Antibody substitutions at a mixed polar and hydrophobic site on the molybdopterin synthase sulfur carrier subunit

The site addressed on the molybdopterin synthase sulfur carrier subunit posed a problem of mixed chemistry. Hydrophobic side chains lay among basic and acidic residues and exposed backbone, so a binder had to cover nonpolar surface without stranding polar groups away from water. Every statement about binding here derives from computed structure predictions rather than measurements.

Target sequence: MKIYARFFALYRERVGQTMVEMDLPEDATVADLVDDVLKRWPDFSPEPSKIVTAANKEYVKHTHVLEDGDEVAFIPPVSGGA

Starting antibody Fv: VH: QVQLQESGPGLVKPSETLSLTCTVSGFSDDVYDDHWVRQAPGKGLEWLGVIYYLRTAHYNTPFTSRLTISVDTSKNQFSLKLSSVTAADTAVYYCARDEVLEDVHWGQGTLVTVSS VL: EIVLTQSPDFQSVTPKEKVTITCRASQSVGLDLHWYQQKPDQSPKLLIKHVNRLESGIPSRFSGSGSGTDFTLTINSLEAEDAATYYCQQTLSNTATFGQGTKLEIK

Computed backbone of the complex, before any changes:
Amino acid sequence: MKIYARFFALYRERVGQTMVEMDLPEDATVADLVDDVLKRWPDFSPEPSKIVTAANKEYVKHTHVLEDGDEVAFIPPVSGGA
Amino acid sequence: QVQLQESGPGLVKPSETLSLTCTVSGFSDDVYDDHWVRQAPGKGLEWLGVIYYLRTAHYNTPFTSRLTISVDTSKNQFSLKLSSVTAADTAVYYCARDEVLEDVHWGQGTLVTVSS
Amino acid sequence: EIVLTQSPDFQSVTPKEKVTITCRASQSVGLDLHWYQQKPDQSPKLLIKHVNRLESGIPSRFSGSGSGTDFTLTINSLEAEDAATYYCQQTLSNTATFGQGTKLEIK
């Protein structure tokens, strides 16, 4: 299953790309995607479970089940955060 | 929806600083990247720089010594200052906002002429 | 640093024909390649984001393809309103650059 991770602002700086294609098993969740992002970029976030995500332009929880071709935006903290 | 409008002087003298402001109105997402792009008469698009939300700016290499992009989040504005201008800096200047949950939005563009 | 070279610089085309425009990057840009349309006296308009992702409201006759360094914009059945200048853009490594542009005119 192909999932497309999008990065903005400080996450874009850490990754160096605005979109990355990720391979995930069928029925994988946003949490599984976050885990794979952290494996590829270990310094991506100090609190991976708190990363705000949006699937296809709608905010979703990490328990959200992904579908092939989904675009998931990783939304950096709005204030005070890293 | 989200609208962008460039403002500033249309005429700037050589060696002076070109200064423009982009005012963003309407409802905007919480996270966005703000860009400046220019186009000299009869020429192509030239990307100048970006300021990431709550981060620092990144500039196109030729402009790193002359260009400053800044932000005033309380007024929902971002600005461009280009120092030591010459006639080669005459162009239509565009601001643009890339929002995390919406499409990229562009201003109408403003012509800035560098002339004595 | 990353140079985008478009081909052709100019093309005169007949309505209903298929048009292809190429963009070659001086190094790999991954998925960070986008296509813009600009009509005279208008702001640029994003057509395709990340190689092949059609923006909302853009007609399905537009498509994008490619990978690595070689990318293509295709207009499957040209319409008169498609007369414009087309730019590719790369957004890798916290910067961006545009190609030099491809002007399409209607015969």

HC and LC denote the antibody's heavy and light chains, and residues with neither label belong to the target. Numbering is sequential along each chain. Each candidate was made from, and compared with, the best design so far, termed the baseline.

(1) LC D32H replaced an aspartate that lay against target Q17 and T18 and hydrogen-bonded to the T18 side chain and the backbone of T18 and M19. The candidate ranked far lower and was discarded. No reliable pose was obtained, so its contacts were unknown. The bulkier histidine probably could not reproduce the hydrogen bonds of the compact carboxylate.

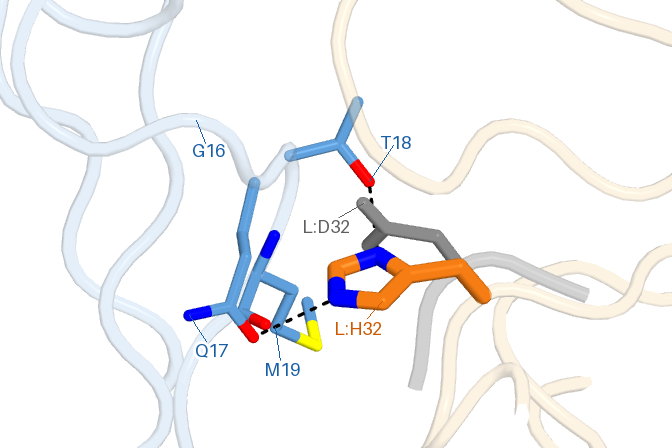
LC D32H near target G16, Q17, T18 and M19, with the old side chain in gray, the new one in orange and target residues in blue. Dashes in these pictures mark polar contacts in a single prediction; the description keeps to bonds found in a majority of the models.

(2) HC Y52D replaced a tyrosine that contacted target A9, R12 and E13 and hydrogen-bonded to R12. The calculation favored the substitution, which entered the baseline. The aspartate only grazed A9, but HC L54 now packed against A9, HC Y53 bonded to the P76 backbone, and HC V31 exchanged P76 for F8. LC D32 lost some contact with Q17 and T18. Removing the ring may have let neighboring residues settle more favorably.

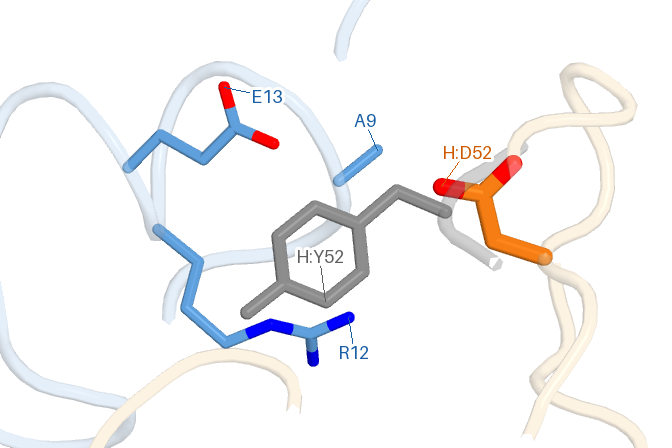
HC Y52D with target A9, R12 and E13.

(3) HC D52L changed the newly introduced aspartate, which lay at the edge of target A9. This candidate was expected to be a much weaker binder, and the aspartate stayed. Leucine packed against A9, while HC L54 lost that contact and HC Y53 lost its bond to P76. A hydrophobic residue here apparently competed with its neighbors for the surface.

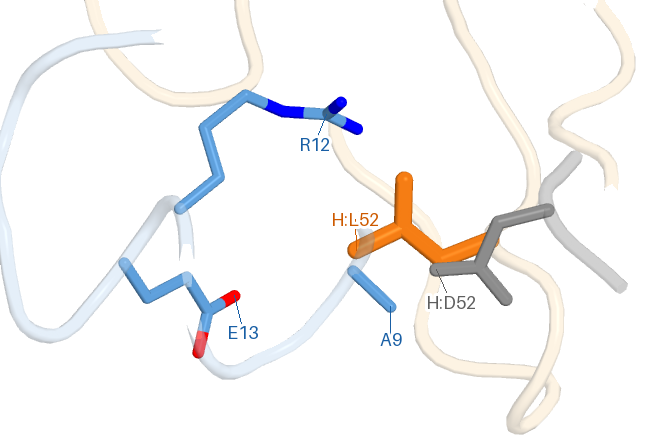
HC D52L with target A9, R12 and E13.

(4) HC D30S removed a carboxylate that had no consistent target partner in this baseline. The ranking was essentially unchanged, and the substitution was not kept. Serine made only marginal contact with target Y59, suggesting that neither side chain contributed much in this setting.

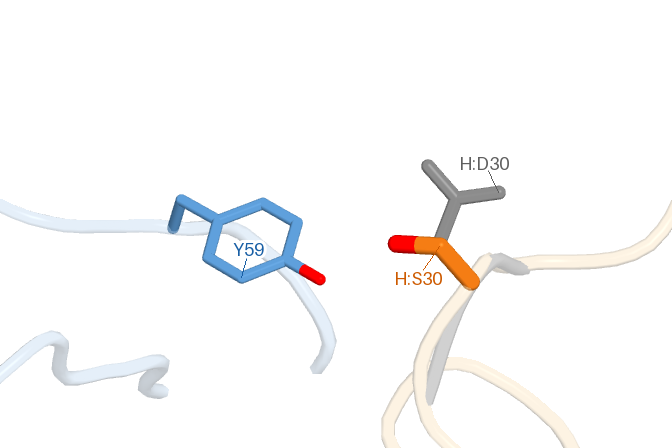
HC D30S with target Y59.

(5) HC E99G removed a glutamate side chain from the third heavy-chain binding loop, where the residue only brushed target R6. The candidate outperformed the baseline in silico and replaced it. Glycine was similarly peripheral to R6, so the contacts did not explain the gain. Greater backbone freedom or relief of crowding within the loop was a possible cause.

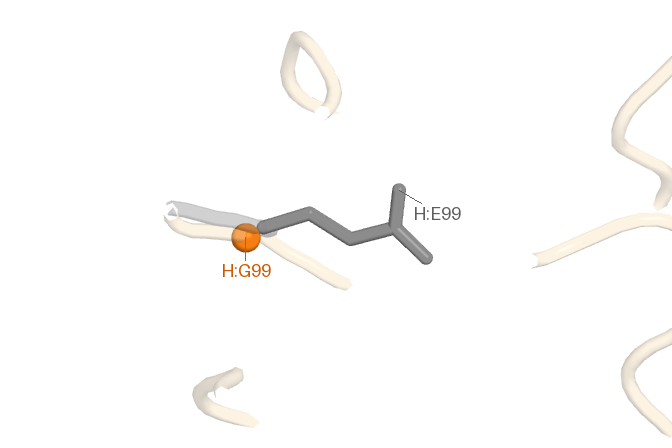
HC E99G, with no target residue near enough to be drawn.

(6) LC L92Y altered a leucine that rested on target Q17 and formed a backbone-to-backbone hydrogen bond with T18. No appreciable change in affinity was expected, and leucine was retained. Tyrosine preserved both interactions and added backbone-mediated bonding to T18, while contacts elsewhere were lost, including the LC D32 bond to the T18 backbone. Reliance on main-chain atoms may have made this position tolerant.

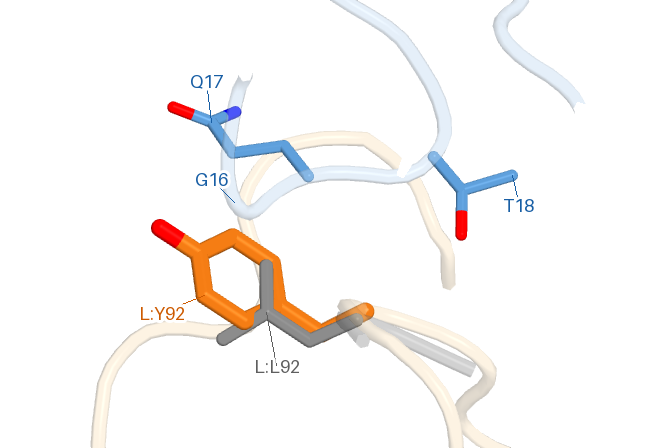
LC L92Y with target G16, Q17 and T18.

(7) LC S93G removed the side chain of a serine in glancing contact with target R12, G16 and T18. The candidate ranked about level with the baseline and was not carried forward. Glycine remained peripheral, LC L31 gained packing with V20, and LC L92 lost its backbone bond to T18. The serine hydroxyl appeared dispensable.

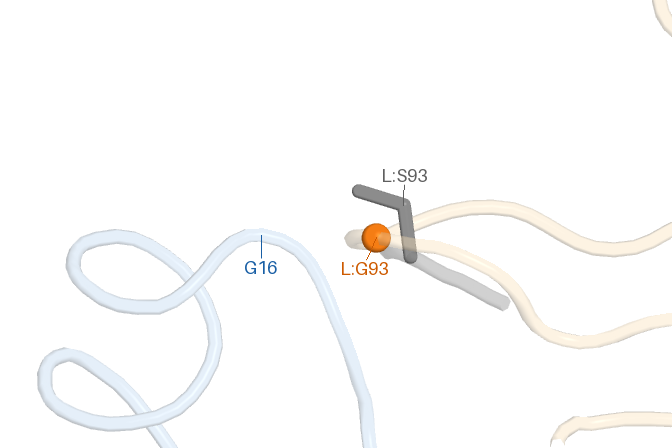
LC S93G with target G16.

(8) LC R53L replaced an arginine that lay against target Y4 and hydrogen-bonded to the G69 backbone. The calculation showed no clear preference, so arginine stayed. Leucine had no persistent target contact, but LC K49 formed a salt bridge with E71, LC N94 bonded to E13, and LC L31 reached V20. These gains may have offset the loss.

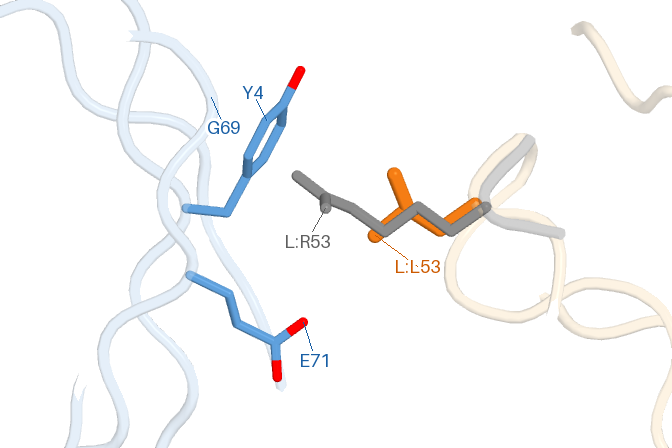
LC R53L with target Y4, G69 and E71.

(9) HC L101F changed a leucine that packed against target K57 and Y59. The substitution was expected to enhance affinity and joined the baseline. Phenylalanine kept both partners and extended to A54 and E58. HC D30 took over from HC D29 in bonding to Y59, and HC V100 lost contact with I75. The broad ring probably covered this loop, including the aliphatic parts of its charged side chains, more completely.

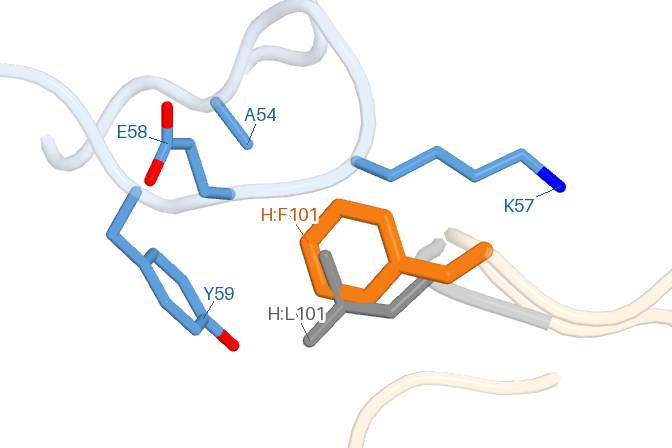
HC L101F with target A54, K57, E58 and Y59.

(10) HC D33E added a methylene to the aspartate that formed a salt bridge with target R12. It was strongly disfavored by the calculation and was dropped. The salt bridge survived, but HC V31 lost its packing with F8 and HC L54 with A9. Accommodating the longer side chain probably displaced these hydrophobic contacts, so conserving charge was not enough.

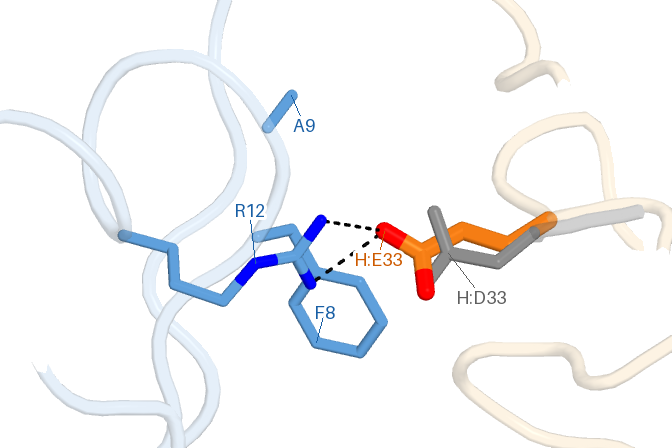
HC D33E with target F8, A9 and R12.

(11) HC D98G removed the aspartate paired with target R6 in a salt bridge. The candidate performed comparably in silico, leaving the baseline unchanged. Glycine had no stable contact and the HC D30 bond to Y59 disappeared, but HC V100 bonded to R6 through its backbone and regained I75. That alternative partner for R6 may have compensated for the missing charge.

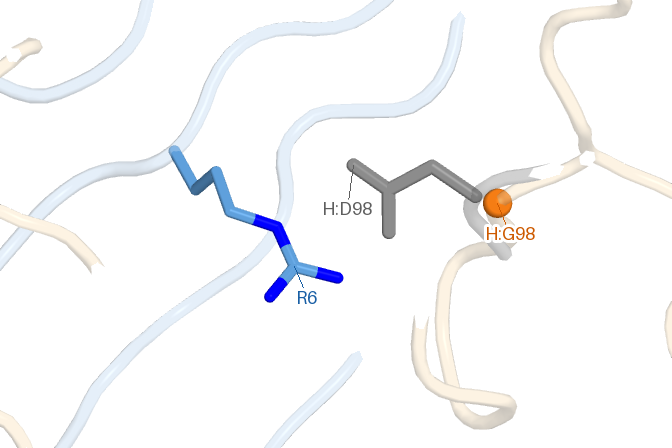
HC D98G with target R6.

(12) HC D52Y restored the original tyrosine in place of an aspartate that only skirted target A9. The reversion ranked lower and was not kept. Tyrosine recovered its contacts with A9, R12 and E13, while HC V31 moved from F8 and I75 to P76. Together with candidates 2 and 3, this suggested that larger, less polar residues here gained direct contact at the expense of more useful packing nearby.

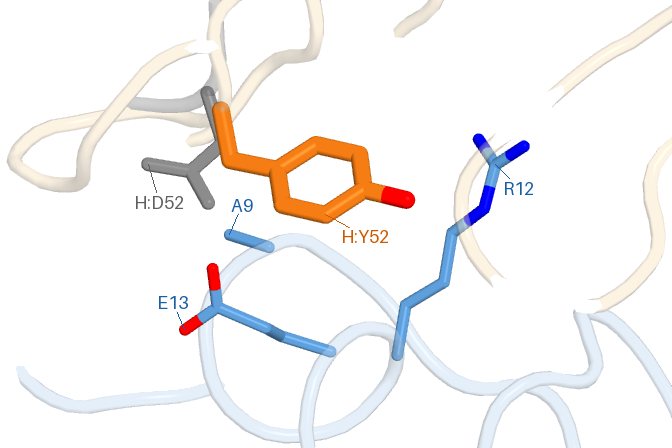
HC D52Y with target A9, R12 and E13, the previous binder superimposed on the new pose.

(13) HC Y53K replaced the tyrosine that hydrogen-bonded to the backbone of target P76. A large reduction in affinity was expected, and tyrosine was retained. Lysine scarcely reached V78, and the losses included HC L54 packing with A9 and the HC D98 salt bridge with R6. The rigid ring probably both positioned its hydroxyl and supported the loop, which a flexible cation could not do.

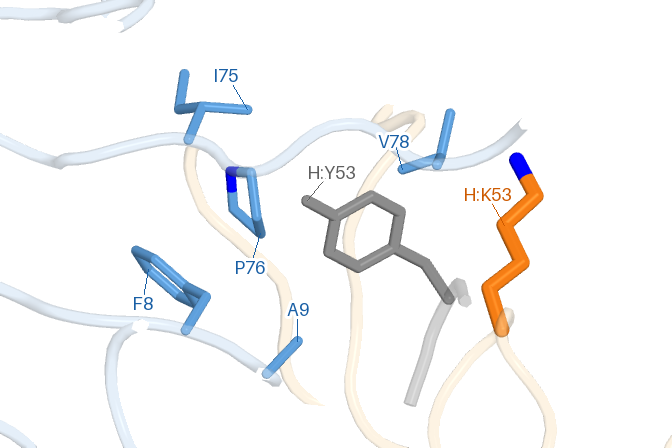
HC Y53K with target F8, A9, I75, P76 and V78.

(14) HC L54W enlarged a leucine that sat against target A9 and V78. The candidate underperformed markedly in silico and was set aside. Tryptophan contacted A9, L10, P76, P77 and G81 and bonded to the P77 backbone. However, HC D52 came close to the similarly charged E13, and hydrogen bonds from HC D30 to Y59 and LC D32 to the T18 backbone were lost. The indole may have shifted the pose at a cost exceeding its local gains.

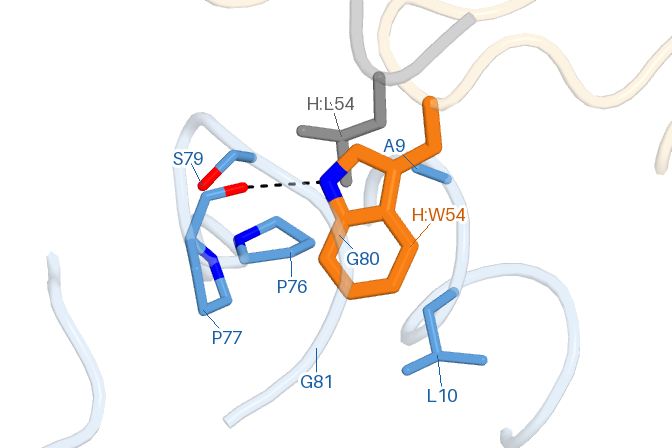
HC L54W with target A9, L10, P76, P77, S79, G80 and G81.

(15) HC F101D exchanged the ring spanning target A54, K57, E58 and Y59 for a carboxylate. It ranked far below the baseline, which kept phenylalanine. Aspartate made only slight contact with K57, and HC E102 approached the acidic E71. Consistent with candidate 9, this position appeared to need nonpolar coverage more than a countercharge for K57.

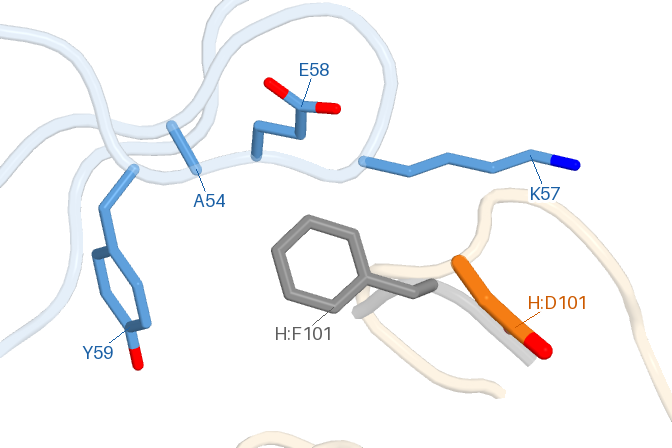
HC F101D with target A54, K57, E58 and Y59.

(16) LC S93Q lengthened the serine lying loosely beside target R12, G16 and T18. Predicted binding was about the same, and serine stayed. Glutamine packed against G16, and other contacts were gained while the LC L92 backbone bond to T18 was lost. As with glycine, side-chain identity seemed to matter little here.

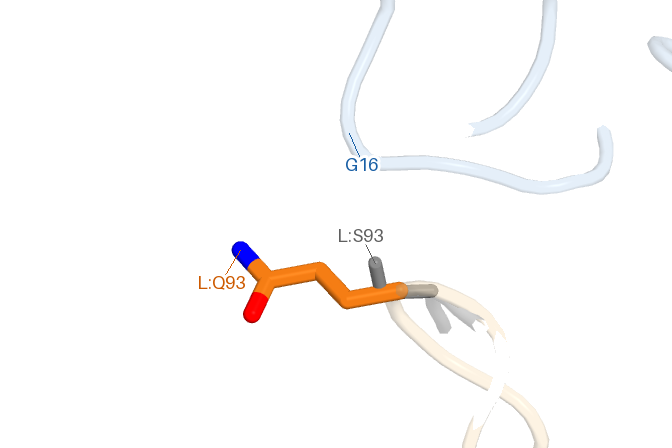
LC S93Q with target G16.

(17) LC T91D changed a threonine whose backbone hydrogen-bonded to target T18. The calculation neither favored nor disfavored the substitution, and it was not adopted. Aspartate kept the bond, and the LC S93 backbone gained one to R12. The exchange was plausibly tolerated because the T18 contact did not involve the substituted side chain.

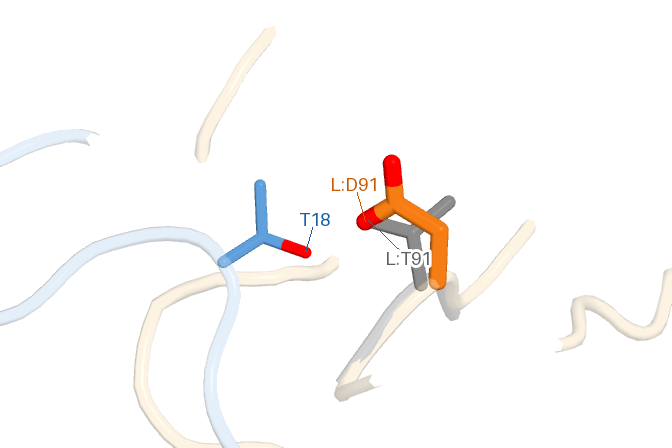
LC T91D with target T18.

(18) HC G99F placed an aromatic ring on the glycine at the margin of target R6. The candidate was expected to be a weaker binder, so glycine remained. Phenylalanine gained no contact, and HC D30 lost its bond to Y59. Since glutamate also ranked below glycine, the loop may have accommodated sizable side chains poorly at this position.

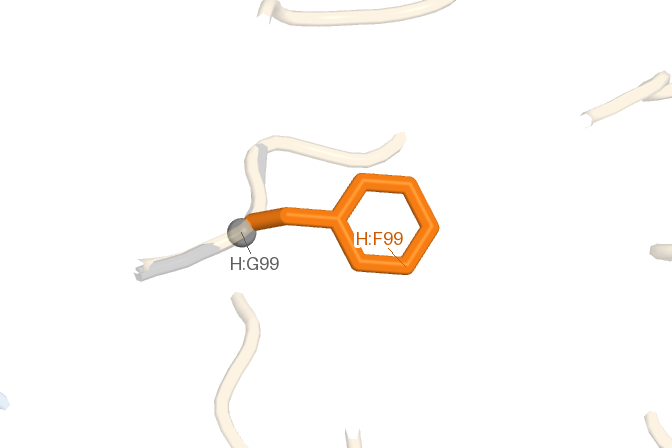
HC G99F, with no target residue within drawing distance.

The best design overall was candidate 9, carrying HC Y52D/E99G/L101F with an unchanged light chain. It ranked far higher than the starting antibody, and its interface was predicted with confidence.

Final sequence: VH: QVQLQESGPGLVKPSETLSLTCTVSGFSDDVYDDHWVRQAPGKGLEWLGVIDYLRTAHYNTPFTSRLTISVDTSKNQFSLKLSSVTAADTAVYYCARDGVFEDVHWGQGTLVTVSS VL: EIVLTQSPDFQSVTPKEKVTITCRASQSVGLDLHWYQQKPDQSPKLLIKHVNRLESGIPSRFSGSGSGTDFTLTINSLEAEDAATYYCQQTLSNTATFGQGTKLEIK

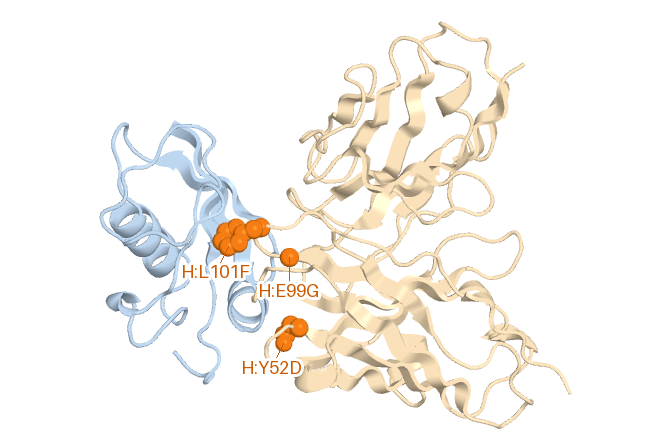
The final complex, with the target in pale blue, the binder in pale orange and side chains that differ from the start as orange spheres.

Taken together, the predictions favored a binder that covered the target's nonpolar patches while keeping short acidic side chains precisely placed. HC V31, HC L54 and HC V100 supplied aliphatic packing across target F8, A9, I75 and V78, and HC Y53 bonded to the P76 backbone. An aromatic ring at HC 101 best suited the surface formed by A54, K57, E58 and Y59. Aspartate was preferred at HC 33, opposite R12, and at LC 32, against the T18 and M19 backbone, although only one alternative was examined at each. Small residues with little direct contact were favored at HC 52 (aspartate) and HC 99 (glycine).

The calculations were largely indifferent to the substitutions tried at HC 30, HC 98, LC 53 and LC 91 to 93. They argued against added bulk at HC 52, HC 54 and HC 99, a longer acid at HC 33, histidine at LC 32, lysine at HC 53 and aspartate at HC 101. Extra contact at one residue did not by itself predict stronger binding, and had to be weighed against what it displaced elsewhere in the interface.